User: Which surface of the Co2+/Mg2+ efflux protein ApaG, from the Bacteroidota/Chlorobiota group, does this 63-residue minibinder cover?

Target sequence: MIPYVATTGEITVTVRPVYLDGRSDLMAKKFVFGYLVRIENHGPDEVQLLRRHWIIEDGRGHRREVEGRGVVGQQPWIAPGGVHEYNSFCVLETFEGSMEGTYLMERASGERFRVAIPRFDLRAAAN

Starting binder: QPLTEEEQAEEYLRVKRIAERRFRKVAARLRREGATDDDLSEVLLSIFYLAMREEGVPYDFFV

Predicted starting complex, target first:
């Protein structure tokens, strides 16, 4: 897996996309991608992930957005020096595309800030 | 009719438990057979996606 990394202030987001060839259906133009996310808090303050905002582009350049509360049903608190990991899925109608976005975070103080999610490519392997 | 965010979270947790149970049944063997952490992550993702499909959970819930 090839990691994609972005750091915003003291928060590092790492994404590892995976093509799930055994779960895809080429005749139906259904290309299934998993992605594993790691969020590291290198700062002195506890932060809470409140919302996610994704921009998803398929291989034909068509864009869609997903914005919502939390990640996979959770709004985790991430302690200083702590890590939160989760995984999820994206299904495209093309063999390639990309994802990028932001998380909205909140410190214990109530201060809110956005954290970049690195743009990562989705590509069905020929293997 | 779309599920609320709360309903989506409940469906995620239900399917996650199914997937983790299935993953536990094979993980130790795959590790003994030389699977790396990356290999096991791919297997877990595949199992989780299959469980979502089998349980009828729309793939759009979890982006």
């Amino acid at each position: 897996m090839i990691p994609y990394v972005a750091t915003t202030g003291e928060i590092t987001v790492t994404v590892r996309p995976v093509y799930l060839d055994g779960r895809s259906d080429l005749m139906a133009k259904k290309f299934v991608f998993g992605y594993l996310v790691r969020i590291e808090n290198h700062g002195p303050d506890e932060v809470q992930l409140l919302r996610r905002h994704w921009i998803i582009e398929d291989g034909r350049g068509h864009r869609r957005e997903v914005e919502g509360r939390g990640v996979v049903g959770q709004q985790p608190w991430i302690a200083p020096g702590g890590v939160h990991e989760y995984n999820s899925f994206c299904v495209l109608e093309t063999f390639e595309g990309s994802m990028e976005g932001t998380y909205l975070m909140e410190r214990a103080s109530g201060e809110r800030f956005r954290v970049a999610i690195p743009r990562f490519d989705l590509r069905a392997a020929a293997n | 009719q779309p599920l609320t965010e709360e309903e989506q979270a409940e469906e995620y947790l239900r399917v996650k438990r199914i997937a983790e149970r299935r993953f536990r049944k094979v993980a130790a063997r795959l590790r003994r057979e030389g699977a790396t952490d990356d290999d096991l992550s791919e297997v877990l993702l595949s199992i989780f996606y299959l469980a979502m499909r089998e349980e009828g959970v729309p793939y759009d819930f979890f982006v």

Reply: It covers a surface made mostly of strands, where target residues V32, L36, F89 and V91 offer hydrophobic contacts, with R23 nearby. The binder's second helix lies across this patch, its first helix reaches the target loop around V72, and its tail meets target R52 and S88. Every structure and effect here is computed, with nothing measured in a lab.

User: Take that binder as the parent sequence, to be replaced whenever a mutant outranks it. Its Y49 rests against target R23, V32 and F89. What does Y49Q do?

Reply: It is predicted to be neutral, so the parent sequence stays. Glutamine touches target L20 and F89, which suggests that an aromatic ring is not essential here.

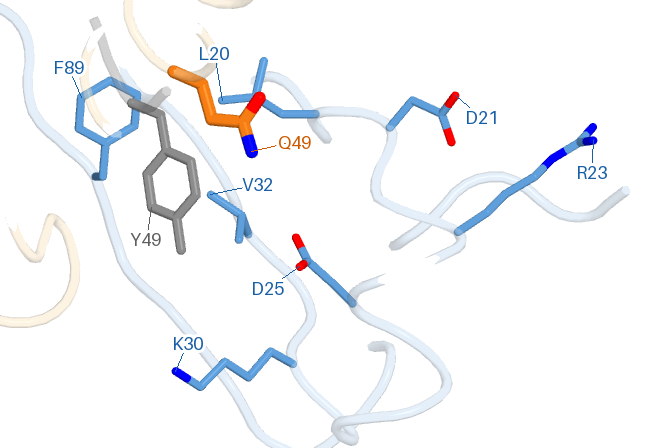
Y49Q near target L20, R23, V32 and F89, with the old side chain gray, the new one orange and target residues blue. Only one of the repeated predictions is pictured each time, with dashes for its possible hydrogen bonds; a bond that most other predictions lack is treated as absent in the text.

User: Binder L50 leans on target R23. What about L50P?

Reply: Predicted affinity decreases sharply, and the mutant cannot be placed reliably on the target. Proline lacks the backbone NH that a helix uses for hydrogen bonding, so it probably distorts the second helix.

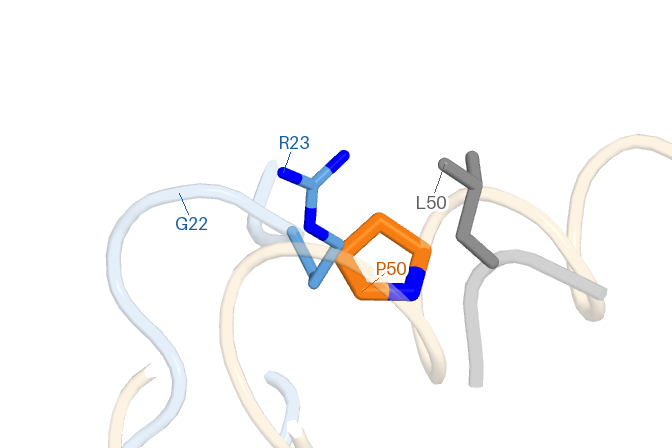
L50P laid onto the parent's pose, beside target G22 and R23.

User: A28, in the binder's first helix, has no steady contact with the target. And A28R?

Reply: Computed binding hardly moves. Arginine finds no lasting partner either, probably because it sits away from the interface, though binder D38 gains a hydrogen bond to the backbone of target M1.

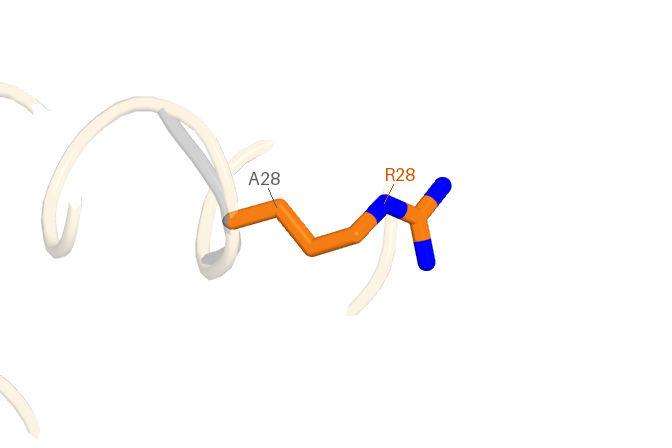
A28R with the old binder laid onto the new pose, and no target residue close enough to draw.

User: Binder M52 touches target F89, as Y49 does, while L50 meets target R23. How does Y49F/L50E/M52A fare?

Reply: The combination is predicted to be neutral and is not kept. F49 retains tyrosine's partners and adds target L20, E50 forms a salt bridge with target R23, and A52 loses steady contact. Gains and losses may cancel, but they cannot be separated here.

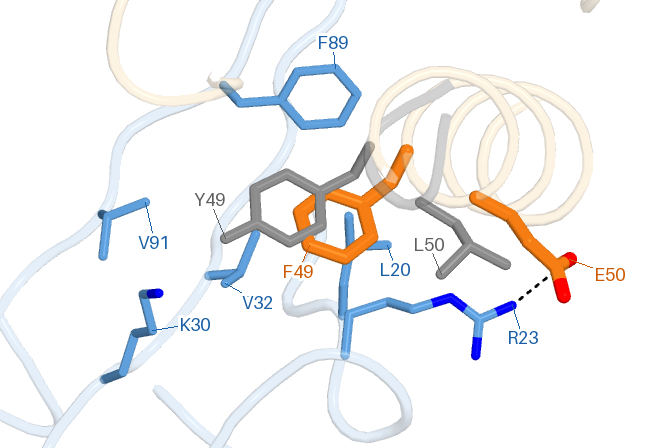
Y49F and L50E among target L20, R23, V32 and F89.

User: Binder E5 grazes target R69, Y12 sits against target V72, and Y49 covers target R23, V32 and F89. What happens with E5S/Y12G/Y49L?

Reply: It brings a predicted loss, and the binding pose becomes uncertain. Glycine may loosen the first helix while giving up the contact with target V72, but no single mutation can be blamed.

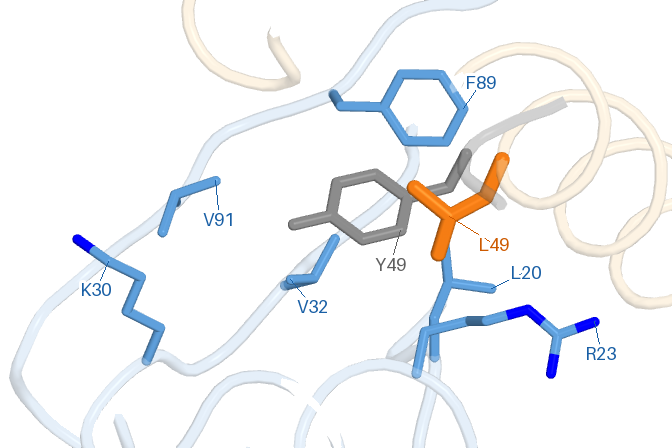
Y49L near target R23, V32, F89 and V91.

User: Binder L45 nestles among target V18, L20, G34, L36, N87 and F89. S46 only brushes target L20 and R23, as E5 does target R69. What of E5K/L45G/S46M?

Reply: Computed binding goes down steeply, leaving no dependable pose. Removing the well-surrounded leucine plausibly empties the middle of the interface, although the other mutations may contribute.

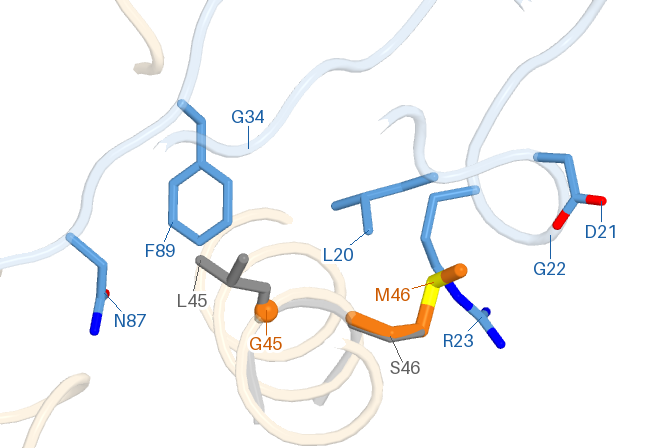
L45G and S46M laid onto the parent's pose, near target L20, R23, G34, N87 and F89.

User: Back to binder L50, against target R23. What does L50G do?

Reply: It gives a large predicted gain and becomes the parent sequence. Glycine scarcely reaches target R23. Elsewhere, binder E5 forms a salt bridge with target R69, D38 hydrogen-bonds to the backbone of target M1, and L45 leaves target V18. A branched hydrophobic side chain may fit poorly beside the arginine, so removing it could let the binder settle differently.

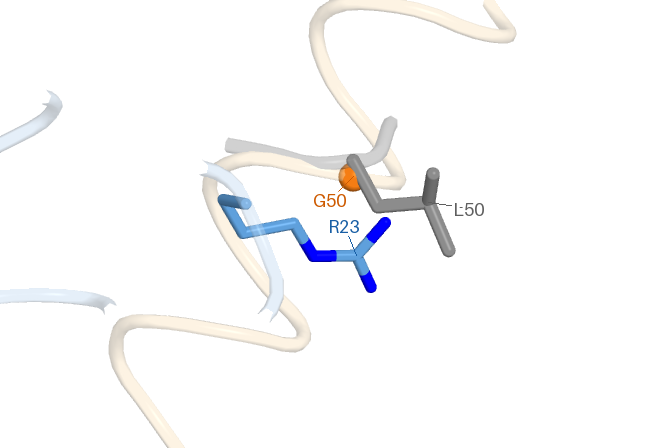
L50G beside target R23.

User: Binder L44 has no regular partner, while the terminal V63 touches target W54 and V66 and makes a backbone hydrogen bond to target R52. What about L44F/V63A?

Reply: Predicted affinity increases, and both mutations carry forward. F44 lightly touches target N87, to which binder Y12 gains a hydrogen bond. A63 contacts target V72, and its backbone bonds to target Y35, W54 and Y86, while binder E5 loses its salt bridge. A smaller terminal residue may let the tail reposition, but neither mutation is isolated.

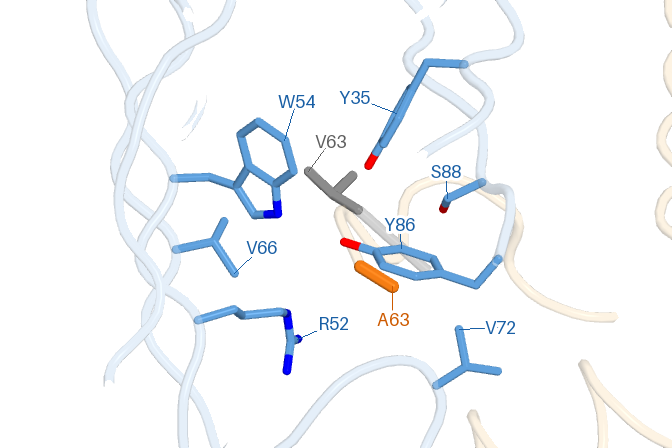
V63A among target Y35, R52, W54, V66, V72 and Y86.

User: Binder R53 lies near another positive charge, target K30. How does R53E compare?

Reply: It is predicted to be neutral and is left out. Glutamate does form a salt bridge with target K30, but such pairs can add little when water competes for both charges.

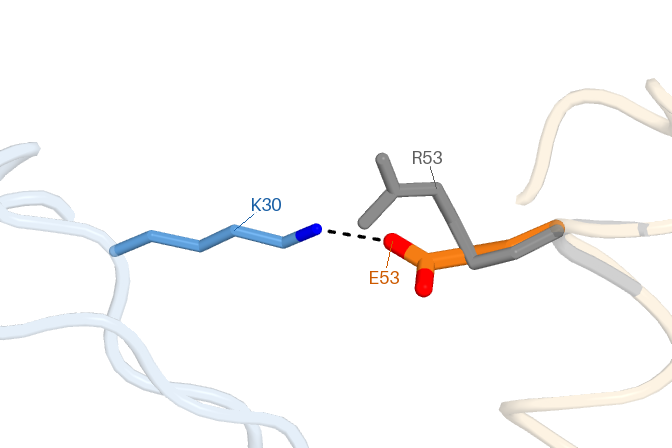
R53E beside target K30.

User: Binder L45 now contacts target L20, G34, L36, N87 and F89. What does L45I change?

Reply: This mutation is predicted to be deleterious. Isoleucine keeps target G34, N87 and F89 but trades L20 and L36 for V18, and binder D38 and S41 stop leaning on target M1. Branching closer to the backbone may fit less well in this parent sequence.

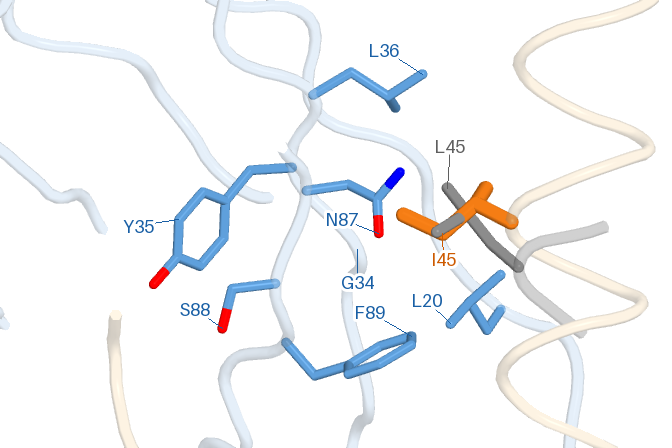
L45I among target L20, G34, L36, N87 and F89.

User: Binder F48 lies against target F89. And F48L?

Reply: Computed binding goes down. Leucine still touches target F89, so the contacts alone do not explain the loss, though its shorter reach may fill the space less well.

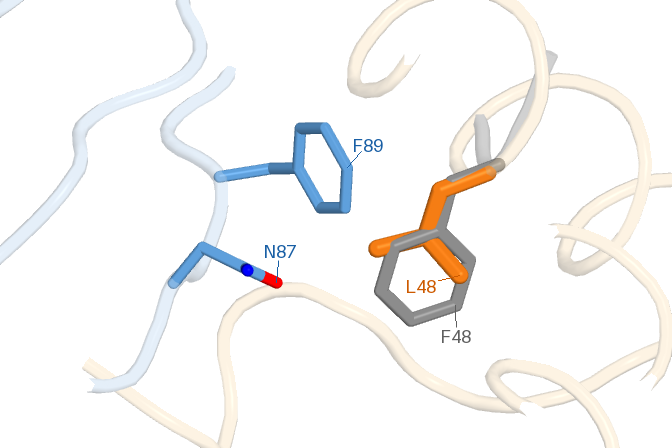
F48L beside target N87 and F89.

User: Binder Y12 touches target V72 and hydrogen-bonds to target N87, L45 occupies the central patch, and R53 faces target K30. What comes of Y12A/L45I/R53E?

Reply: It is predicted to be beneficial and becomes the parent sequence. A12 keeps target V72 but loses the hydrogen bonding, I45 contacts target L20, G34, N87 and F89, and E53 pairs with target K30. In the first helix, binder E5 gains a salt bridge to target R51, while A9 and L13 reach target G73 and Q74, respectively.

Since L45I alone is a predicted loss and R53E neutral, the smaller residue at 12 may help by letting that helix approach. Without Y12A alone, though, the credit belongs to the combination.

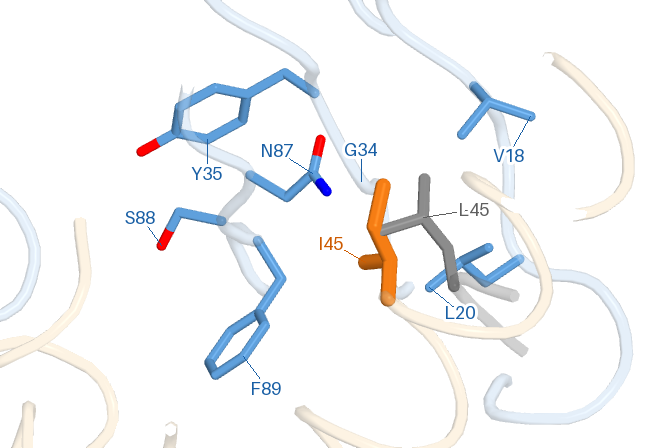
L45I among target V18, L20, G34, N87 and F89.

User: Binder Y49 now covers target R23, V32, F89 and V91. What about Y49F by itself?

Reply: Predicted affinity is about the same, so tyrosine stays. Phenylalanine keeps those partners and adds target K30, suggesting that the hydroxyl contributes little here.

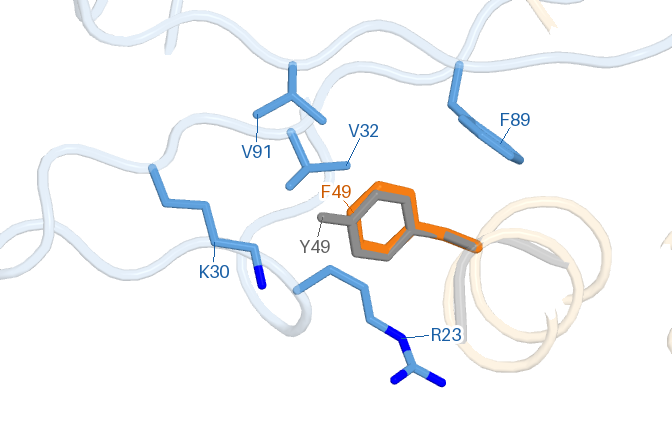
Y49F among target R23, K30, V32, F89 and V91.

User: In the binder's tail, the backbone of F61 hydrogen-bonds to target R52. What does F61W do?

Reply: The prediction is neutral, and the parent sequence stands. Tryptophan makes the same bond, probably because it depends little on which ring is attached.

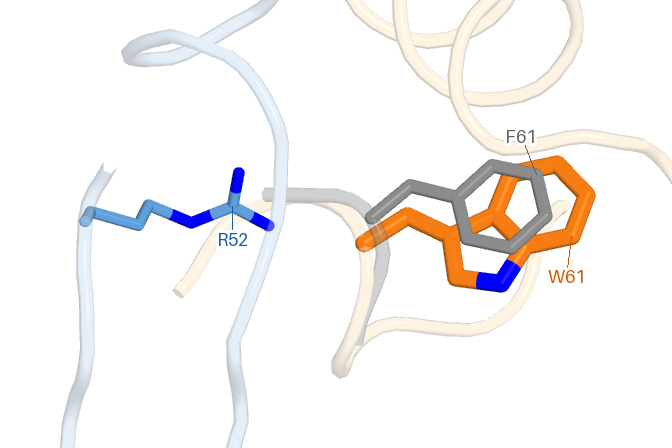
F61W beside target R52.

User: Binder G50 only skims target R23. How does G50E fare?

Reply: Computed binding holds level, so glycine remains. Glutamate lies against target R23 and forms a salt bridge, which may offset the cost of putting a side chain back there.

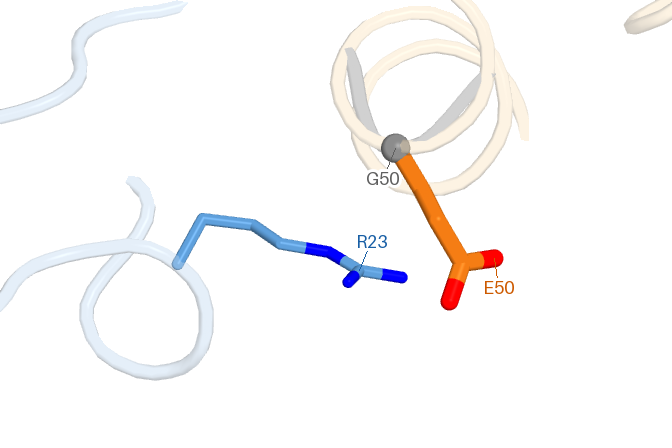
G50E beside target R23.

User: Binder M52 rests on target F89. What about M52A alone?

Reply: Computed binding goes up, and the mutation joins the parent sequence. Alanine still touches target F89, which binder Y59 now reaches and I45 leaves. Binder F48 adds target S88, and Y49 hydrogen-bonds to target K30. Less bulk may let the neighbors settle closer. The earlier neutral combination also contains M52A, so the benefit may depend on context.

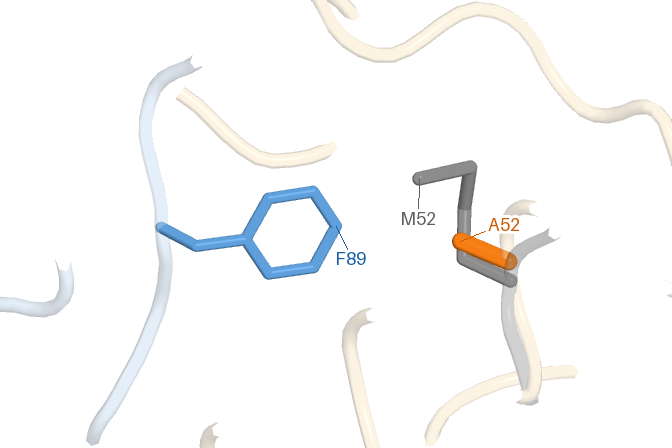
M52A beside target F89.

User: Binder F48 now touches target V72, S88 and F89. What happens with F48M?

Reply: No real change is predicted, and phenylalanine stays. Methionine keeps the same partners. Its long, flexible chain may fill the space better than leucine, although those mutants have different parent sequences.

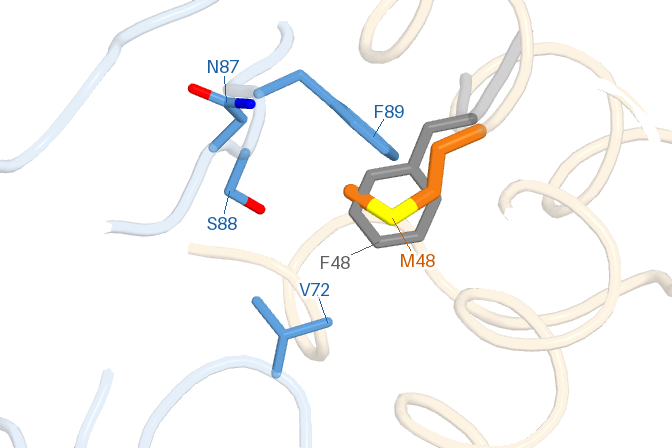
F48M among target V72, N87, S88 and F89.

User: Binder I45 sits against target L20, G34 and N87. And I45R?

Reply: Predicted affinity decreases. Arginine contacts target V18, G34, Y35 and N87, hydrogen-bonding to the last. However, binder D38 loses its salt bridge to target R16, and F62 its backbone bond to target Y35. A long, charged side chain probably suits this largely nonpolar spot poorly.

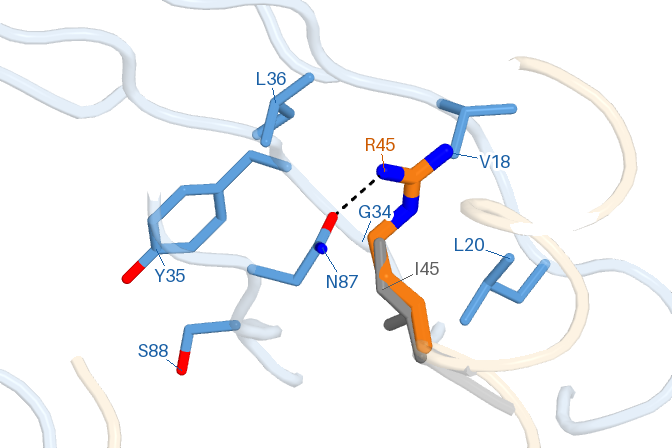
I45R among target V18, L20, G34, Y35 and N87.

User: Besides pairing with target R16, binder D38 touches target M1. What does D38Y do?

Reply: It is predicted to be neutral and is not adopted. Tyrosine rests on target L36 instead, perhaps replacing the salt bridge with a hydrophobic contact of similar worth.

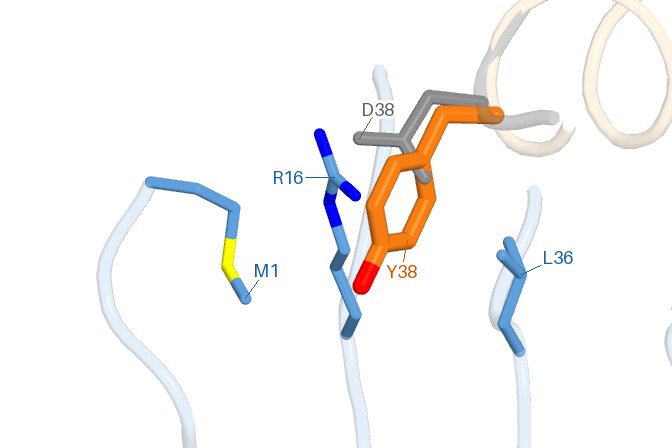
D38Y near target M1, R16 and L36.

User: Which design ranks highest overall?

Reply: The one carrying Y12A/L44F/L45I/L50G/M52A/R53E/V63A, with a large predicted gain over the start and a confidently modelled interface.

Final binder: QPLTEEEQAEEALRVKRIAERRFRKVAARLRREGATDDDLSEVFISIFYGAAEEEGVPYDFFA

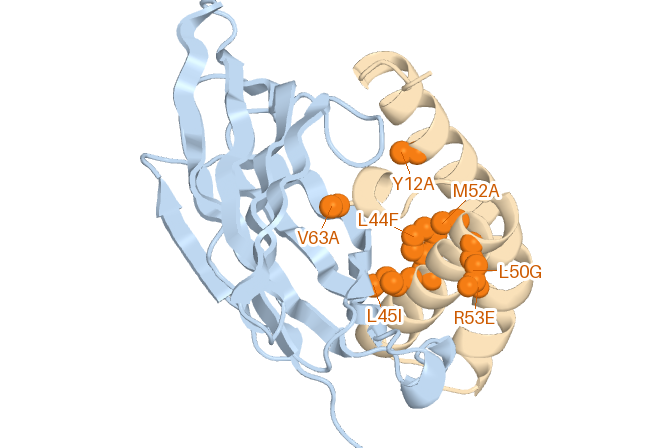
The final complex, with the target pale blue, the binder pale orange and side chains that differ from the start as orange spheres.

User: What does this target want from a binder?

Reply: The predictions favor a helix that lays binder positions 45, 48 and 49 across target L20, V32, G34, N87 and F89. Position 45 suits leucine or isoleucine, depending on its surroundings, and 48 suits phenylalanine or methionine. Position 49 is more tolerant, accepting tyrosine, phenylalanine or, in the starting design, glutamine.

Around that core, they favor small binder residues: glycine at 50, where glutamate also serves, alanine at 52 and, within combinations, alanine at 12 and 63. The first helix meets target V72 and Q74, while the tail's backbone hydrogen-bonds to target Y35, R52 and S88. Acidic binder residues pair with target R16, K30, R51 and R64, though adding a salt bridge at 50 or 53 alone barely changes computed binding.

The predictions argue against proline or leucine at binder position 50, leucine at 48 and arginine at 45. Glycine at 12 or 45 is also suspect, although each appears only alongside other mutations.